The target was a CENP-V/GFA domain-containing protein from Pseudomonadota, with the sequence: MWYVEASEHHPDSNAMTDTTQTFCGQCHCGNIQFEADHEPATLTECNCSLCHRYGVRWAYFKHRKVRITVRDRPTETYCWGDRMIRFHHCPTCGCVTHYTGVTDTPDPDERVALNARLADRHLTETIRIRHFDGADTWTFLD

The starting binder was a 122-residue nanobody, with the sequence: EVQLVESGGGLVQPGGSLTLSCAASGSVSRLKDMAWYRQAPGKKRELVAGINRYGNAYYMDSVKGRFTISRDNAKNSVYLQMNSLRAEDTAVYYCAATTVTTLFLDGEDTYWGQGTLVTVSS

Folding the sequences together gives this model.
Amino acid sequence: MWYVEASEHHPDSNAMTDTTQTFCGQCHCGNIQFEADHEPATLTECNCSLCHRYGVRWAYFKHRKVRITVRDRPTETYCWGDRMIRFHHCPTCGCVTHYTGVTDTPDPDERVALNARLADRHLTETIRIRHFDGADTWTFLD
Amino acid sequence: EVQLVESGGGLVQPGGSLTLSCAASGSVSRLKDMAWYRQAPGKKRELVAGINRYGNAYYMDSVKGRFTISRDNAKNSVYLQMNSLRAEDTAVYYCAATTVTTLFLDGEDTYWGQGTLVTVSS
């Protein structure tokens, strides 16, 4: 098993340890897969009515750092509230995989949120969780 | 680097109006969304209103119908027209801008001004 740093995808020979780290996950059936160039420093739990029902933990990245792979069927989306965010799910198994902005041509610096519950549980269990108050103040509580 | 400078705060009677302004300078070409937050004494900072680069505005329920956000992309400025002011609108108002087009979250992609005080008192 190879680990790579986000800025490089080539292990060094003498260090022989691959210091490039990526963050990967997939929906339950494997149809939708994601990879990001680096591990997230924190995960976010939002308390708004939608995120609460999804039960998700968001990992935030810039769009240029993320790749979404579709094996069979593209995601379907849900928009609600001010309709500024598309929430993606696998049409086969129903897993919520990520969210994006509503524009069809995303800026490379636009935020993408990946559902960290779709990554290896062992890898994410030690990452600090921040609590975002999306229901009321739209600010972090911690 | 982006700098945000707010102006227009002051003392006003209940039912009165104020216009807040915020000018962005520095590396402004990457700015996407702009917003106003406020923080009352003893309370957490909260979103008041935001506006994306296309002019689509969003408001918290407590200010809908009373406050209007607008922006002038040529001047890299955002404005908050506050009407029908109430004592509970008393707060320091902060301008915020971000280089991403999704929800405002604090962190390295969000810039904040130093704030302008609005006091609503009879």

The site combined target strand residues, including Tyr60, Ile85, Arg111, Phe132, Trp138 and Phe140, with loops bearing Asp82, Asp107 and Glu110. The nanobody initially laid CDR3 across the strands, CDR2 against target Asp82, Thr103 and Trp138, and its framework along target Thr137 to Thr139. Residues are numbered sequentially along each chain, not by an antibody scheme. All structures and binding outcomes described here were computed rather than measured. Each candidate was made from, and compared with, the best design so far, termed the reference.

Leu103Gly, compared with the starting reference, was predicted to preserve affinity for the target. This CDR3 leucine had rested against target Ile85 and Trp138 and formed a backbone hydrogen bond with target Arg111, whereas glycine only grazed Arg111. The leucine's packing therefore appeared dispensable, although the mutation was not retained.

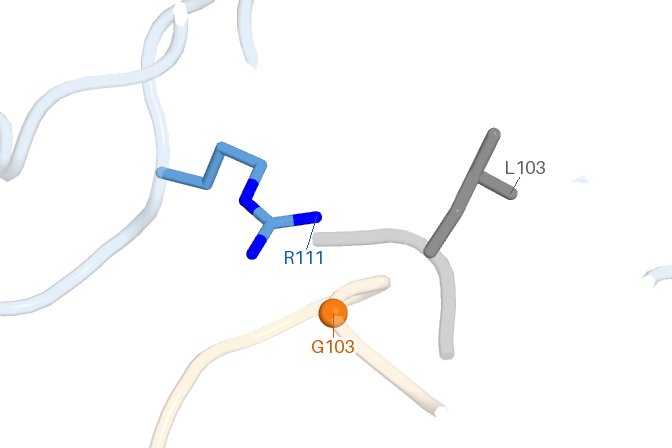
Leu103Gly beside target Arg111, with the old binder laid onto the new pose, the old side chain in gray, the new residue in orange and the target in blue. In every panel, a dashed line is a polar contact in that particular model; a bond that most other predictions lack is treated as absent in the text.

The predicted change in binding for Tyr58Gln was a large decrease. In CDR2, the tyrosine had packed against target Asp82 and Trp138; with glutamine, the nanobody could not be placed reliably. Loss of the broad aromatic surface was a plausible cause, and tyrosine was kept.

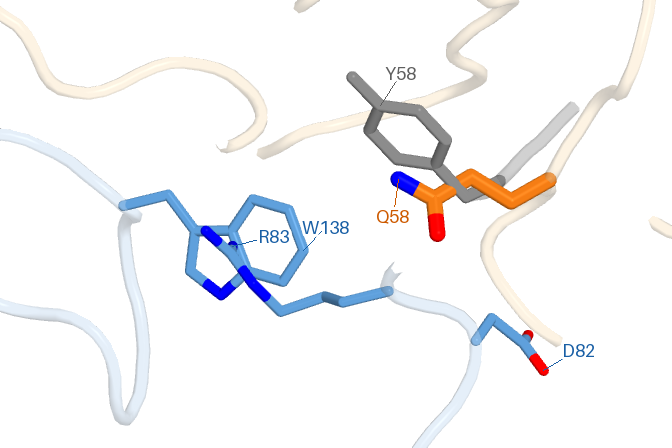
Tyr58Gln with target Asp82, Arg83 and Trp138.

Under Leu105Met, modelled binding was essentially unaffected. Leucine at this CDR3 position had contacted target Tyr60, Arg111, Phe132 and Phe140, while the more flexible methionine found no consistent partner. The contacts did not explain why this loss was tolerated, and the reference stood.

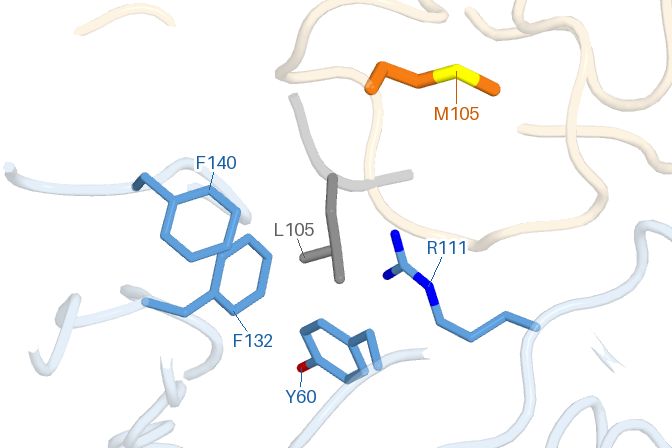
Leu105Met with target Tyr60, Arg111, Phe132 and Phe140.

Thr102Asn was predicted to leave affinity close to that of the reference. The CDR3 threonine had leaned on target Arg111, and asparagine instead brushed target Ile85, Tyr99 and Gly101. Exchanging one small polar side chain for another seemed to offer little, and the candidate was set aside.

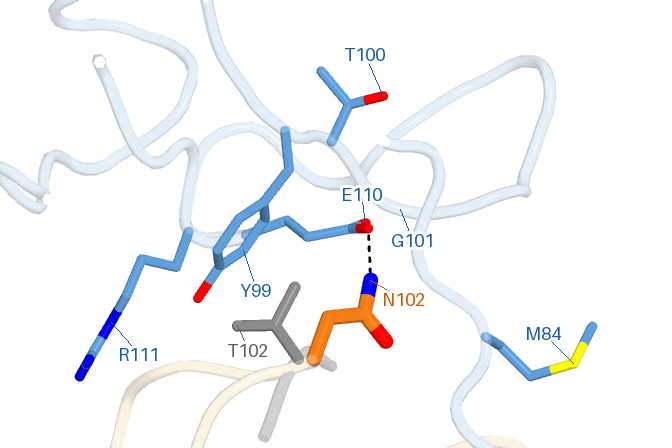
Thr102Asn with target Met84, Tyr99, Gly101, Glu110 and Arg111.

For Tyr in place of Thr at the preceding CDR3 position, Thr101Tyr, the computed effect was a decrease in binding. Threonine had lain against target Glu110, but the mutant gave no dependable pose from which to read contacts. The bulky ring may have been difficult to accommodate, and it was not adopted.

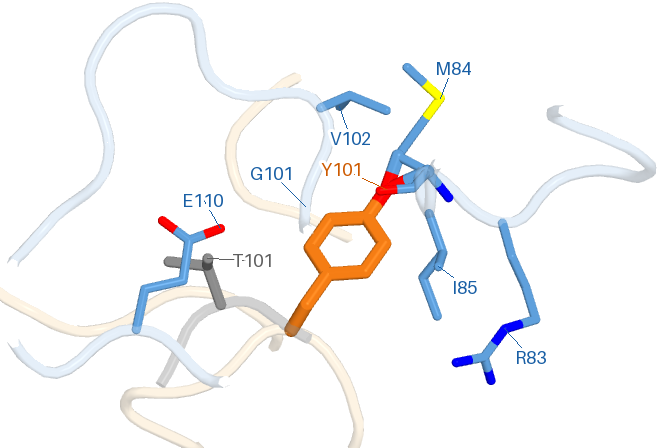
Thr101Tyr with target Arg83, Met84, Ile85 and Glu110.

Under Phe104Ile, predicted binding was better. Phenylalanine had only skirted target Phe132 and Trp138, whereas isoleucine formed a backbone hydrogen bond with Trp138; binder Asp106 meanwhile lost its packing against target Phe140. Because an isoleucine side chain cannot itself hydrogen-bond, it may have acted by altering the conformation of CDR3. This candidate became the reference.

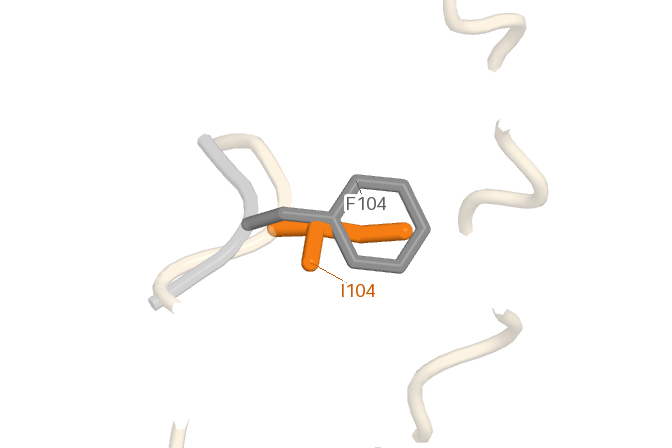
Phe104Ile, with no target residue near enough to be drawn.

Asp106Gly, compared with the new reference, was predicted to reduce affinity greatly. The CDR3 aspartate had made only marginal contact with target Thr139 and Phe140, and glycine remained marginally in touch with Phe140. Elsewhere, binder Ile104 gained packing against target Phe132 but lost its hydrogen bond to Trp138, binder Asn56 left target Met84, and binder Lys64 lost a salt bridge with target Asp82. These scattered changes suggested that a more flexible loop had disturbed the wider interface, and aspartate was retained.

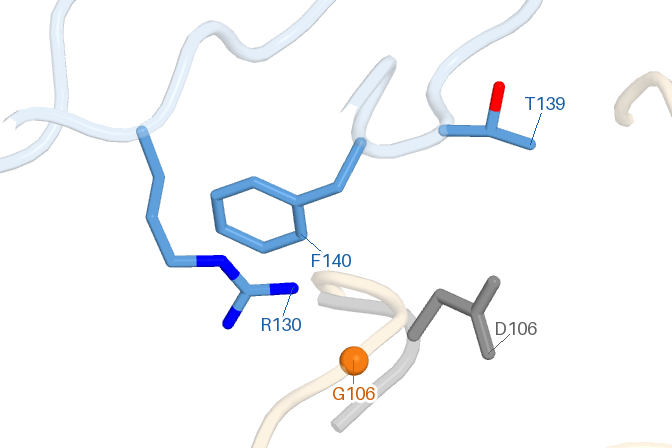
Asp106Gly with target Arg130, Thr139 and Phe140.

The modelled change for Tyr58Asn was a steep decrease in binding. Tyrosine had packed against target Asp82 in this reference, while the asparagine variant could not be positioned with confidence. Both amides had now fared poorly here, which implied that polarity could not substitute for the ring. The reference was unchanged.

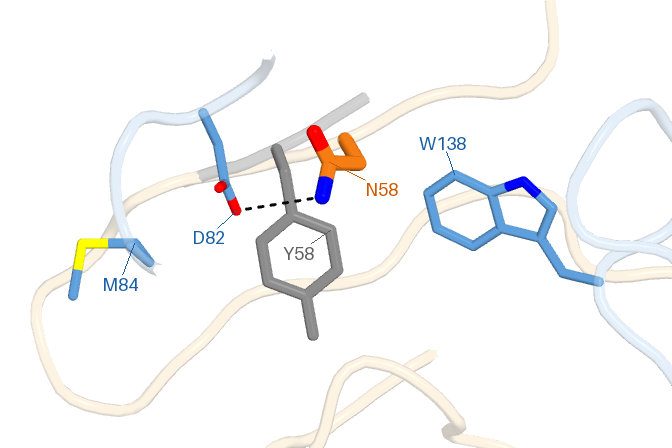
Tyr58Asn with target Asp82, Met84 and Trp138.

Under Ile104Leu, computed binding was worse. Leucine packed against target Tyr60 and Phe132 but lacked the backbone hydrogen bond that isoleucine had made with target Trp138. Since isoleucine outperformed both its isomer and phenylalanine, its β-branched shape, which restricts the backbone, probably mattered more than hydrophobicity alone. Isoleucine stayed.

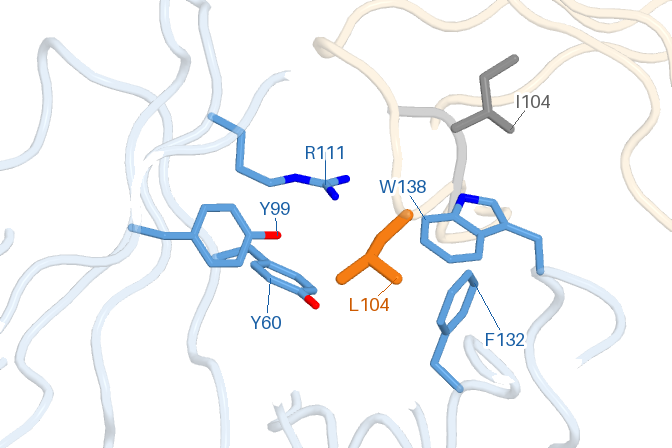
Ile104Leu, with the old binder laid onto the new pose, among target Tyr60, Tyr99, Arg111, Phe132 and Trp138.

Thr101Gly was predicted to enhance affinity relative to the reference. Threonine's packing against target Glu110 gave way to a glancing contact between glycine and target Arg111. Binder Ile104 switched its backbone hydrogen bond from target Trp138 to Arg111 and settled against target Phe132 and Phe140, while binder Leu105 withdrew from target Tyr60 and Arg111. Together with the tyrosine result, this suggested that a small, flexible residue at position 101 let CDR3 seat itself more favorably. The mutation was carried forward alongside Phe104Ile.

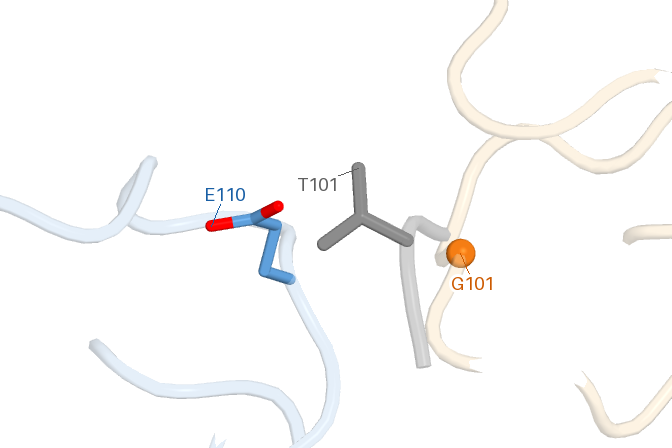
Thr101Gly with target Glu110.

For Leu103Gly in this new background, the predicted change in binding was negligible. Leucine's contact with target Trp138 was replaced by a backbone hydrogen bond to target Arg111. Binder Gly101 and Thr102 also gained backbone hydrogen bonds to that arginine, and Thr102 reached target Tyr99, but binder Ile104 lost its bond to Arg111 and its packing against target Phe132 and Phe140. Gains and losses apparently balanced, and leucine was kept.

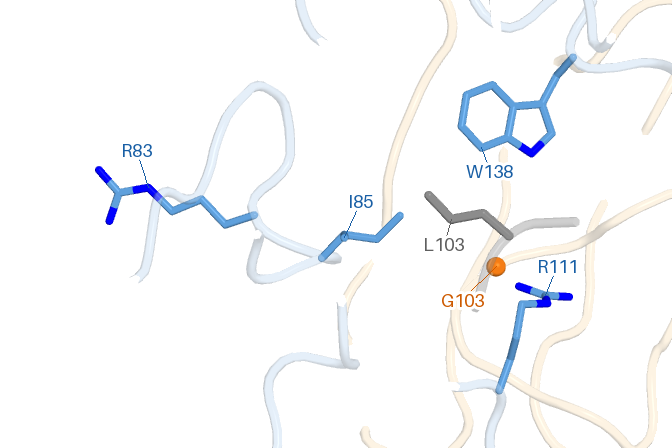
Leu103Gly with target Arg83, Ile85, Arg111 and Trp138.

Under Thr102Phe, modelled binding was better. Threonine had packed only against target Arg111, whereas phenylalanine also engaged target Ile85, Tyr99, Gly101 and Glu110 and made a backbone hydrogen bond with Trp138. Binder Asp106 moved its salt bridge from target Arg130 to Arg111. The ring presumably covered a partly hydrophobic patch that threonine and asparagine were too small and polar to exploit. This candidate became the reference.

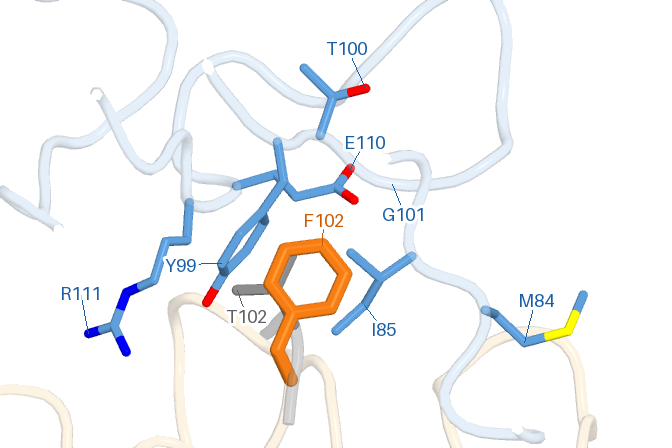
Thr102Phe with target Ile85, Tyr99, Gly101, Glu110 and Arg111.

Asp106Gly, compared with this reference, was predicted to reduce affinity sharply. Aspartate now had a salt bridge with target Arg111, a backbone hydrogen bond with Arg130 and packing against Phe140, whereas glycine scarcely reached Arg130. Binder Tyr58 also lost contact with target Arg83, and target Trp138 lost both its hydrogen bond with binder Phe102 and its packing with binder Ile104. Removing this side chain again seemed to unsettle other positions, and the mutation was rejected.

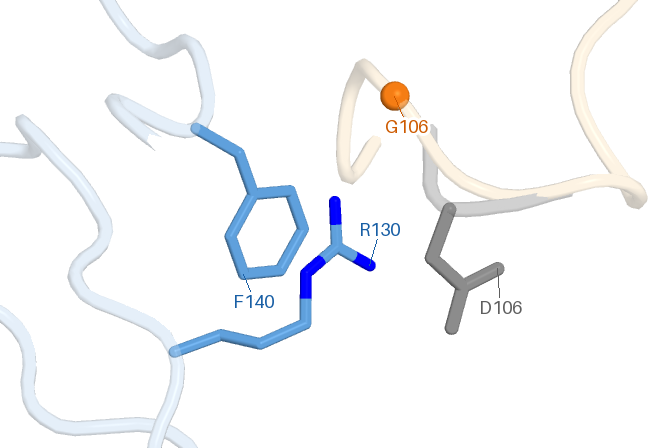
Asp106Gly, with the old binder laid onto the new pose, beside target Arg130 and Phe140.

The computed effect of Arg53Asn on binding was essentially nil. This CDR2 arginine had packed against target Asp107 and formed a salt bridge with it, while asparagine held no persistent contact. The bridge may have been redundant, since binder Lys32 paired with the same aspartate. The reference kept its arginine.

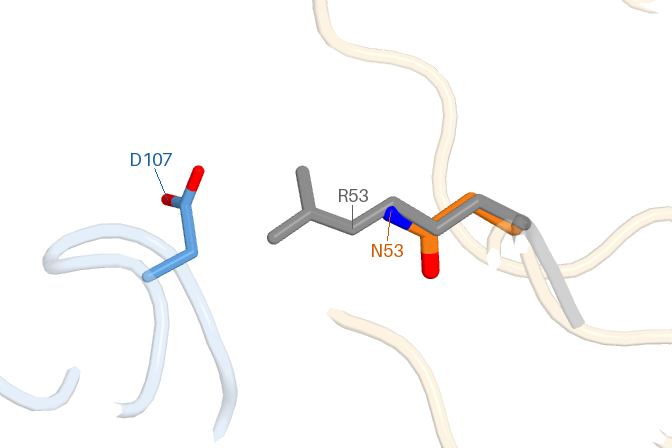
Arg53Asn with target Asp107.

Under Asp106Gln, predicted binding was about the same. Glutamine gave up the salt bridge with target Arg111 but still hydrogen-bonded to target Arg130 and lay against Phe140. Set beside the glycine variants, this suggested that the position needed a side chain, though not necessarily a negative charge. The reference was not replaced.

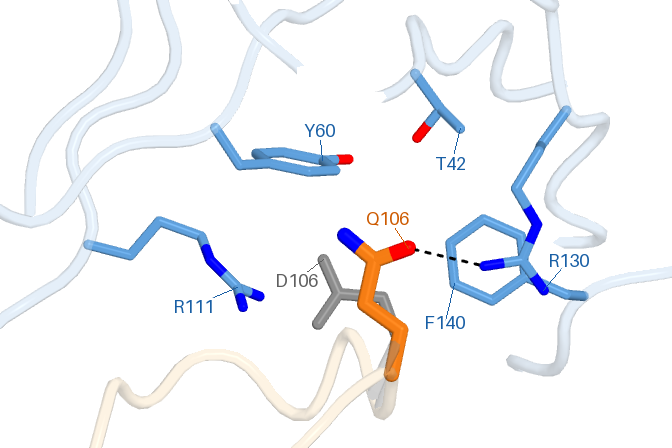
Asp106Gln with target Thr42, Tyr60, Arg111, Arg130 and Phe140.

The best design overall was Thr101Gly/Thr102Phe/Phe104Ile, which had a confidently modelled interface and was predicted to bind far better than the start. Its sequence was: EVQLVESGGGLVQPGGSLTLSCAASGSVSRLKDMAWYRQAPGKKRELVAGINRYGNAYYMDSVKGRFTISRDNAKNSVYLQMNSLRAEDTAVYYCAATTVGFLILDGEDTYWGQGTLVTVSS

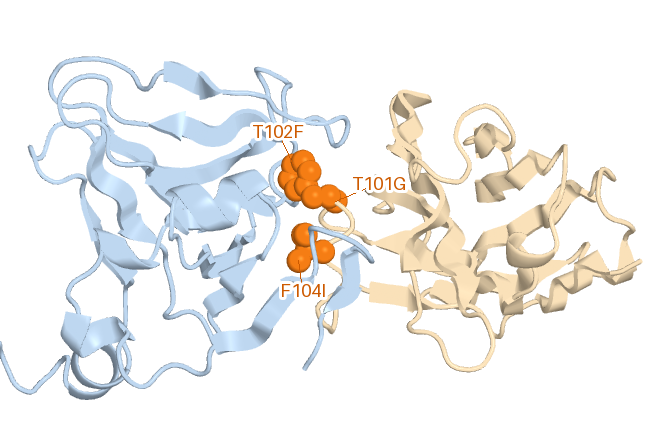
The whole final complex, with the target in pale blue, the binder in pale orange and the side chains that differ from the start as orange spheres.

Taken together, the predictions favored a CDR3 fitted around target Arg111 and the nearby aromatic residues. They preferred glycine at binder position 101, an aromatic ring at 102 facing target Ile85 and Tyr99, and β-branched isoleucine at 104 against target Tyr60, Phe132, Trp138 and Phe140. Binder position 106 was served by a polar side chain, either aspartate or glutamine, near target Arg130, and position 58 by tyrosine against target Asp82 and Arg83. Hydrogen bonds from binder Tyr37 and Leu47 and salt bridges from binder Lys32 and Asp109 were present in both the starting and best designs, but were never tested. Binder positions 53, 103 and 105 tolerated the replacements tried, so a visible contact did not always mark an important residue. The predictions weighed against tyrosine at 101 and leucine or phenylalanine at 104, and most strongly against an amide side chain at 58 or glycine at 106.